# Single replacements in a minibinder against chorismate lyase

The binder covers a largely helical surface of chorismate lyase from Pseudonocardiaceae. This surface includes a nonpolar patch of alanine, isoleucine and tryptophan, bordered by arginines. It continues across a proline-containing loop to a short helical segment and a nearby aspartate. The binder is a 71-residue minibinder that meets the site with two helices. All structures and binding outcomes described here come from prediction, and none has been measured.

Target sequence: MIHTKPVTDEYTARADRLARAIRISPRFLDTLTWWCGFPLRRVPRQPDVVHAVTEDEGLLLNLPMGWEVLRRDGYLVPALGEPEPLAAITSLLYLPRLCLTSGQLAELHAGHVTVGVLTDAPRATHYVAYLGTTPGDGVPALRSRATLSPGGQPAVLVEEIVFWHVLTARAPQFLPHARPSAAAR

Starting binder sequence: SPLERRAATLTRQIRTVGRENRRVFNAANAARREGSPAGKREHPRLTRIVDALLTELVDLDLARSAARDAI

Backbone model:
Amino acid sequence: MIHTKPVTDEYTARADRLARAIRISPRFLDTLTWWCGFPLRRVPRQPDVVHAVTEDEGLLLNLPMGWEVLRRDGYLVPALGEPEPLAAITSLLYLPRLCLTSGQLAELHAGHVTVGVLTDAPRATHYVAYLGTTPGDGVPALRSRATLSPGGQPAVLVEEIVFWHVLTARAPQFLPHARPSAAAR
Amino acid sequence: SPLERRAATLTRQIRTVGRENRRVFNAANAARREGSPAGKREHPRLTRIVDALLTELVDLDLARSAARDAI
């Protein structure tokens, strides 16, 4: 697809800052909470299902093609007020590597938390892409892919979509400092 | 060059702040999972620290990109 120029250049800087935060943060939920300035919650988009990994998913998870993982589809919405979707998350979980307790599994299956709050597993962000779409309600603006790797082995593959109204409706919660903290010295 | 030295310094600072961010993030996550009265007091405190560290990391990363682009 030929990428057209952005609809407005004013949002390019916002997208760049959010993309940088997504790349360096250990958890997507915290990044989006930081950006928005209010608490978020997960709502399921559909019931969790057993999914047989494709070849490409298996390479990313270090699993043979066809091995079964848990697929979760959810939205992040404001914790209070209108439950407008801010982001969509599709995650593939190989539960044996996550080593969740029975209480954590129950919390996972209740559907109101992301897997990232249940594990200290390191996040490796593979990419964050600015999609260059036209702003609009429910239109994707950014896409990211990451893995979570407890003990150095991948156990979660996530695909994350940030919708345009995150960039258009929210001014950045942080302002550029006139002087970066430690880096300025 | 001075810009290459600045980019290298910023890379080291990003690693240092990044390690602290991960440590505090993990502590905040553990406090949330614990659910005790102490954990419920600690979680908001640790979350504010995580927010400050993330802001610092983004600012350092921008400064590093600017230094590298100027080379």

In the starting design, helix 1 of the binder lies against target P26, R27 and D30 and reaches V117, L118 and D120. Helix 2 runs along target R17, R20, A21, I24 and W34. Each trial makes one replacement in the binder and is compared with the reference, meaning the best design so far, which is initially the starting design.

## 1. T55V

T55V, in helix 2, is predicted to diminish binding. In the reference, T55 forms a hydrogen bond with target W34, whereas the variant cannot be placed on the target with confidence. Valine has nearly the shape of threonine but carries a methyl in place of the hydroxyl, which suggests that the hydroxyl is what matters here. T55 stays.

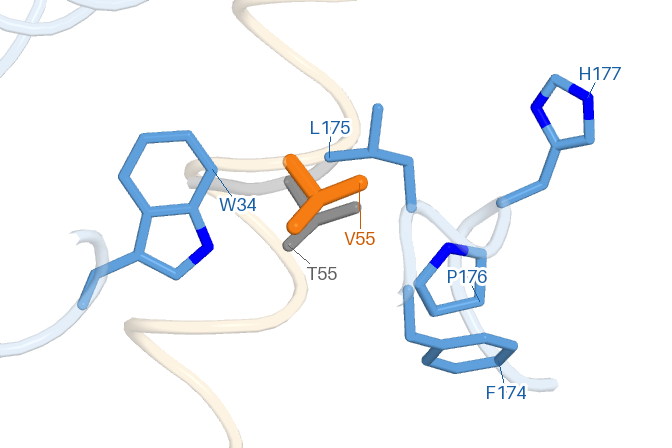
T55V with target W34 and F174 to H177, showing the old side chain in gray, the new one in orange and target residues in blue. These views use one predicted model apiece and draw its polar contacts as dashes; only those that persist from model to model count as bonds in the text.

## 2. D59T

The helix 2 replacement D59T gives a predicted loss. D59 forms a salt bridge with target R17, and with threonine no reliable binding mode emerges. Threonine removes the negative charge and also branches close to the backbone, which helices tend to disfavor. This trial alone cannot separate the two effects.

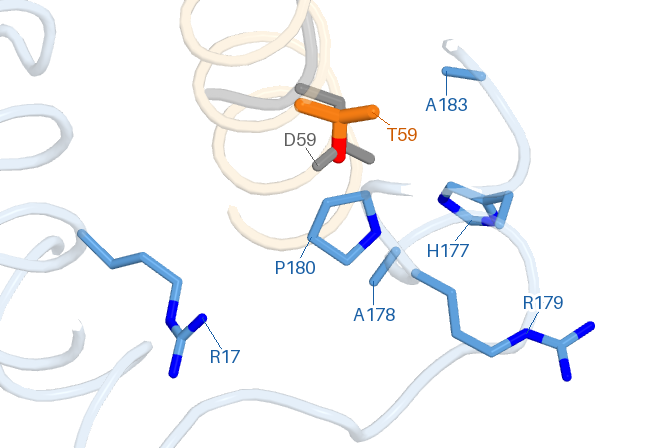
D59T with target R17, H177, R179 and P180.

## 3. L54E

With L54E in helix 2, predicted affinity is lower. The leucine rests against target A21, I24 and W34, while the glutamate variant has no well-defined position on the target. A likely reason is that a carboxylate pressed into this nonpolar patch would give up its surrounding water without finding a compensating charge. The reference keeps L54.

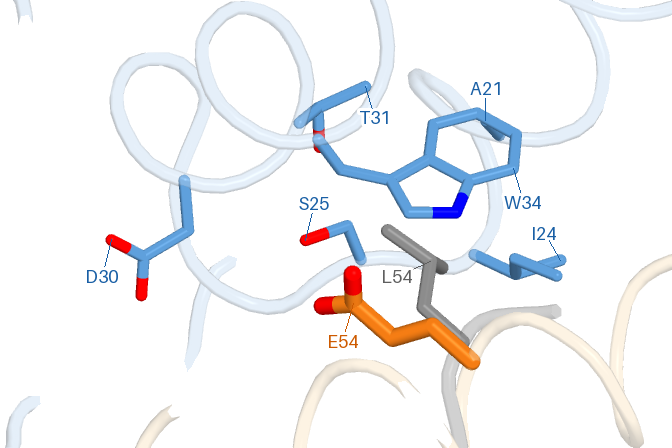
L54E, with the variant overlaid on the reference pose, beside target A21, I24, T31 and W34.

## 4. D59N

D59N is predicted to be neutral. The salt bridge from D59 to target R17 gives way to a glancing contact, and the binder shifts on the target. Asparagine is uncharged but close to aspartate in size and shape. Set beside D59T, this suggests that side-chain geometry counts for more than charge at this position. With no gain, the replacement is not carried forward.

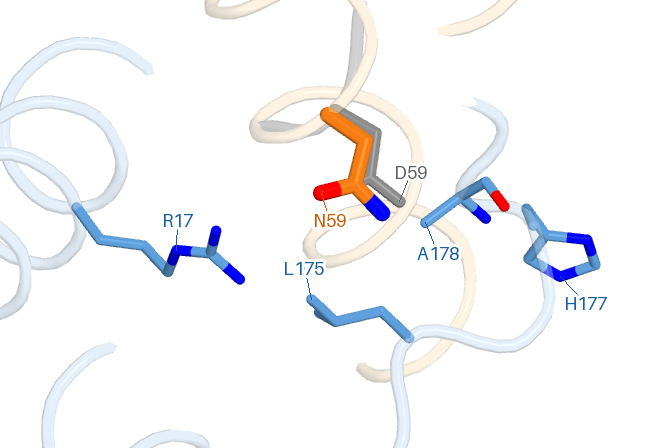
D59N with target R17, L175, H177 and A178.

## 5. D59H

Histidine at the same position, D59H, is predicted to be deleterious. The aspartate that pairs with target R17 is gone, and the modelled complex is too uncertain to assign new contacts. Since uncharged asparagine is tolerated, the larger, rigid imidazole ring is a more plausible cause than loss of charge alone.

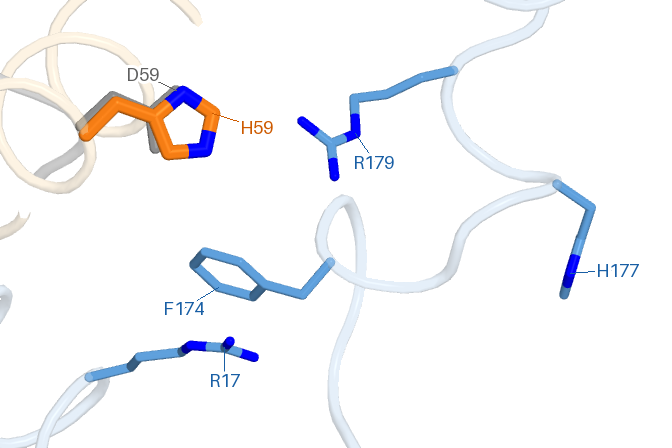
D59H with target R17, F174, H177 and R179.

## 6. L54H

L54H is predicted to diminish binding. Where leucine fits against target A21, I24 and W34, histidine yields no dependable arrangement of the two proteins. Histidine is mostly uncharged, but it is polar and flat. Together with L54E, the result points to a preference for an aliphatic side chain on this patch.

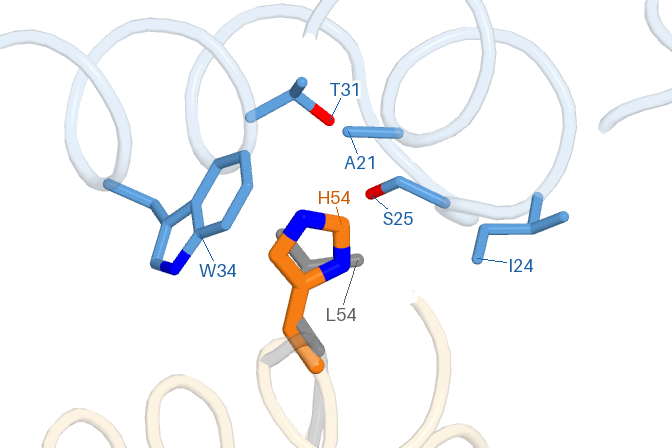
L54H, with the variant superimposed on the reference pose, beside target A21, I24, S25, T31 and W34.

## 7. I71L

I71L, at the binder's C-terminus beyond helix 2, is predicted to boost binding. Neither isoleucine nor leucine makes a persistent contact with the target. The binder does settle into a shifted position, so the effect may be indirect, but the contacts do not explain it. The I71L design becomes the reference.

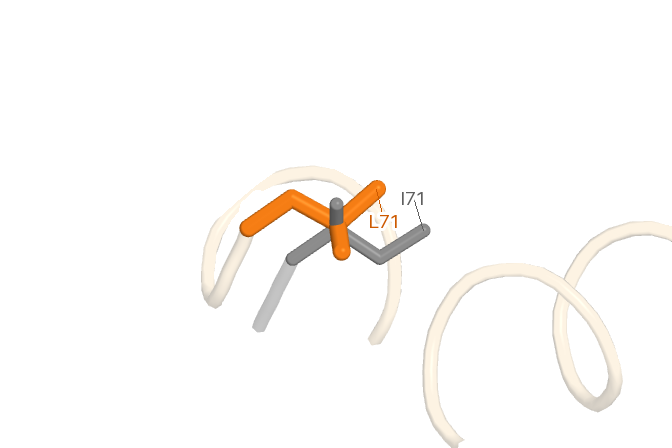
I71L, with no target residue near enough to be drawn.

## 8. R33I

In helix 1, R33I brings a large predicted loss. R33 lies against target L118 and forms a salt bridge with target D120, and the isoleucine variant cannot be confidently positioned. Arginine suits this spot because its long aliphatic stem can touch a nonpolar residue while its charged tip pairs with a carboxylate. Isoleucine lacks both the reach and the charge, and either could account for the loss.

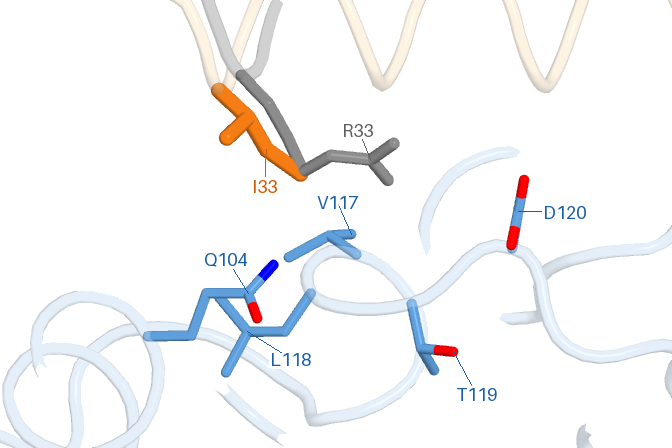
R33I with target Q104, V117, L118, T119 and D120.

## 9. L62Y

Predicted affinity is lower with L62Y in helix 2. L62 touches target R20. The tyrosine keeps that contact, spreads onto target D16, R17 and H177, and forms hydrogen bonds with D16 and the backbone of R17. On helix 1, however, binder N29 loses the hydrogen bond it makes to target D120 in the reference, and binder R33 loses its salt bridge to the same residue.

The bulky ring may gain its local contacts at the expense of more valuable ones across the interface. L62 is retained.

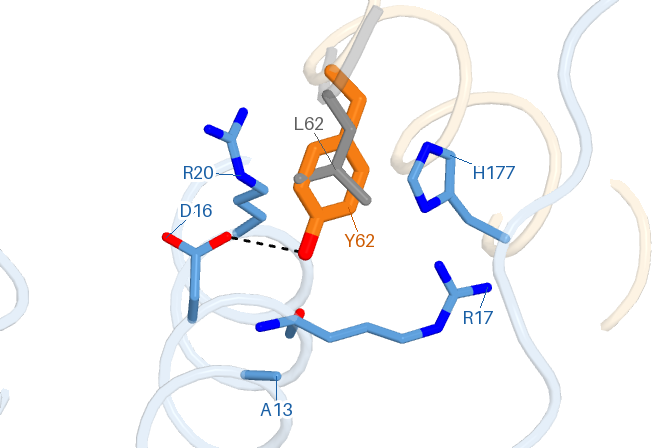
L62Y with target D16, R17, R20 and H177.

## 10. F25H

In helix 1, F25H brings a large predicted gain. In the reference, F25 sits against target P26 and R27, whereas H25 sits against P26 and D30. Its neighbors also engage more fully: binder N26 now touches target D120, and binder N29 adds packing against target R27 and a hydrogen bond to the backbone of target G116.

The smaller, more polar ring probably suits these charged surroundings and may let helix 1 seat more closely. The F25H/I71L design becomes the reference.

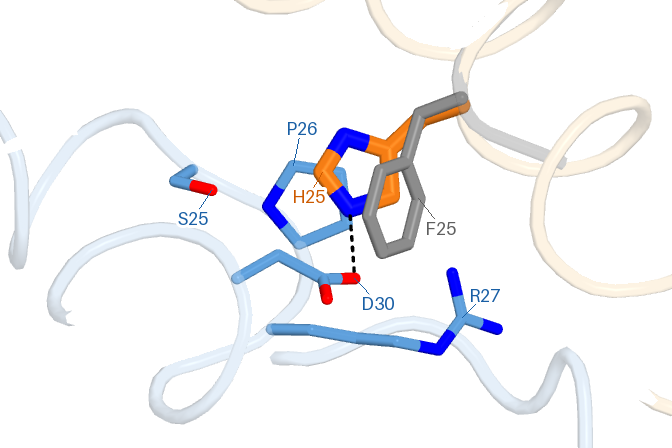
F25H with target S25, P26, R27 and D30.

## 11. N29S

N29S, one turn further along helix 1, is predicted to be strongly deleterious. N29 nestles against target R27 and V117, with hydrogen bonds to D120 and to the backbone of G116 and T119. Serine makes only a hydrogen bond to R27. In addition, binder N26 loses touch with target D120, and binder R33 no longer lies against target V117 and L118.

The asparagine amide can donate and accept hydrogen bonds in several directions. Serine appears too short to sustain this network, which seems to hold the neighboring residues in place as well.

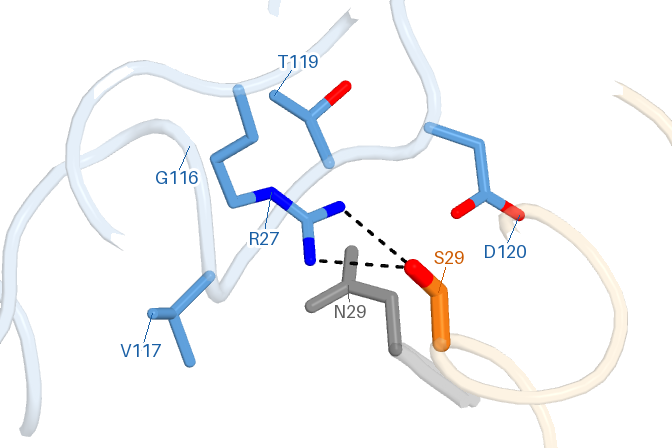
N29S with target R27, G116, V117, T119 and D120.

## 12. T55S

T55S leaves predicted affinity about the same. Serine preserves the hydrogen bond to target W34, and binder L62 picks up a contact with target R17. This trial complements T55V: removing the methyl is tolerated, while replacing the hydroxyl is not, which supports the hydroxyl as the useful group. The reference keeps T55.

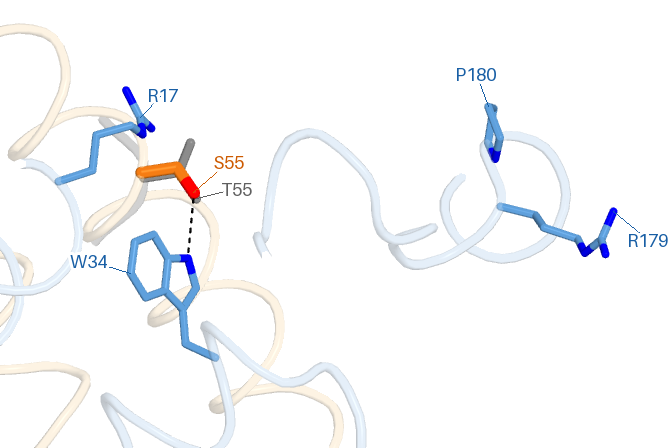
T55S with target R17, W34, R179 and P180.

## 13. L62E

The replacement L62E is predicted to be neutral. Like leucine, glutamate lies along target R20. It adds a salt bridge with target R17 but also brings its negative charge close to target D16, so attraction and repulsion may cancel. Glutamate thus appears acceptable among these charged residues, in contrast to position 54. It is not carried forward.

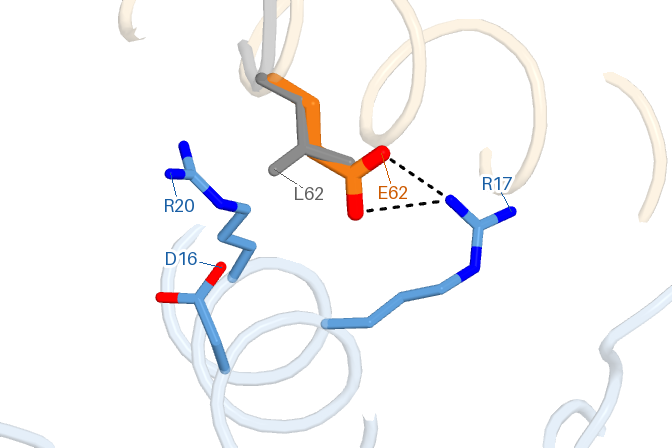
L62E with target D16, R17 and R20.

## 14. S65D

Near the end of helix 2, S65D makes no appreciable difference to predicted binding. The hydrogen bond from serine to target R20 becomes a salt bridge, while binder L54 loses contact with target T31 and binder D61 with target I24. These losses may offset the new pairing. Binder D61 also already pairs with R20, so another carboxylate may add little. S65 stays.

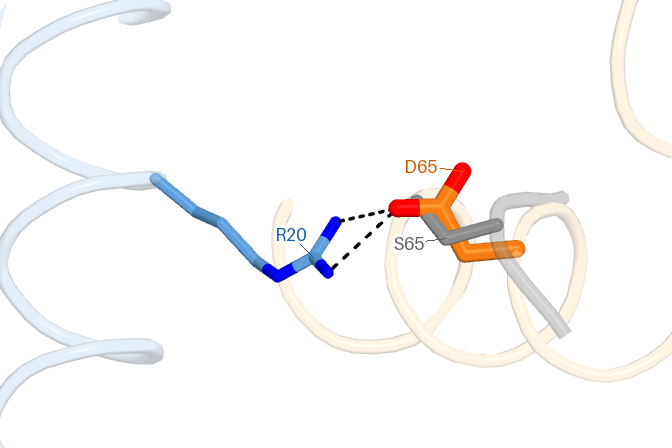
S65D with target R20.

## 15. D59Y

D59Y is predicted to diminish binding sharply. The salt bridge to target R17 disappears, and the tyrosine leans on target P176 instead. Binder V58 gains a contact with target W34 but loses one with target R20. A large ring seems to disturb how helix 2 sits, in keeping with D59H and with the tolerance of the compact asparagine. The reference is unchanged.

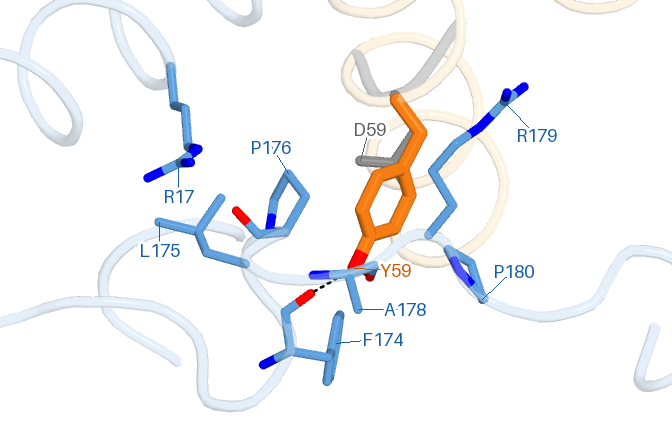
D59Y with target R17, F174, L175, P176 and R179.

## The final design and what the predictions favor

The best design is F25H/I71L. Its predicted affinity is far higher than that of the starting design, and its interface is modelled with confidence.

Final binder sequence: SPLERRAATLTRQIRTVGRENRRVHNAANAARREGSPAGKREHPRLTRIVDALLTELVDLDLARSAARDAL

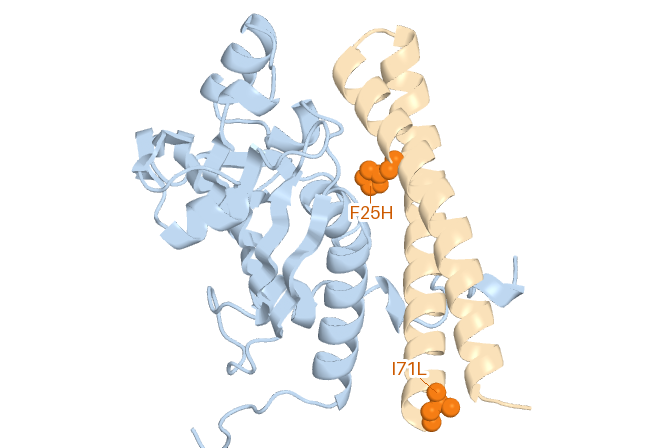
The whole final complex, with the target in pale blue, the binder in pale orange and the side chains changed by F25H/I71L as orange spheres.

On binder helix 1, the predictions favor polar side chains that engage the target from P26 to D30 and from G116 to D120. Position 25 does much better with histidine than with phenylalanine. Position 29 favors asparagine, which hydrogen-bonds to the target backbone and D120, and position 33 favors arginine, which both lies against V117 and L118 and pairs with D120. Shortening the former to serine or replacing the latter with isoleucine carries a large predicted cost.

On helix 2, the predictions favor a nonpolar leucine at 54 against target A21 and W34, and a small hydroxyl-bearing residue, threonine or serine, at 55 for the hydrogen bond to W34. Position 59, facing target R17, takes a compact aspartate or asparagine. Binder positions 62 and 65, beside target R20, accept acidic residues without a predicted gain. Binder R32, D51, L57, V58 and D61 also line the interface but are untested, and leucine is favored over isoleucine at 71 for reasons the contacts do not reveal.

The predictions argue against polar or charged residues at 54, loss of the hydroxyl at 55, threonine or a ring at 59, and tyrosine at 62. An added hydrogen bond or salt bridge is no assurance of a predicted gain, especially when contacts elsewhere are lost. The favored binder keeps helix 1 engaged around target D120 while helix 2 covers the nonpolar patch at W34.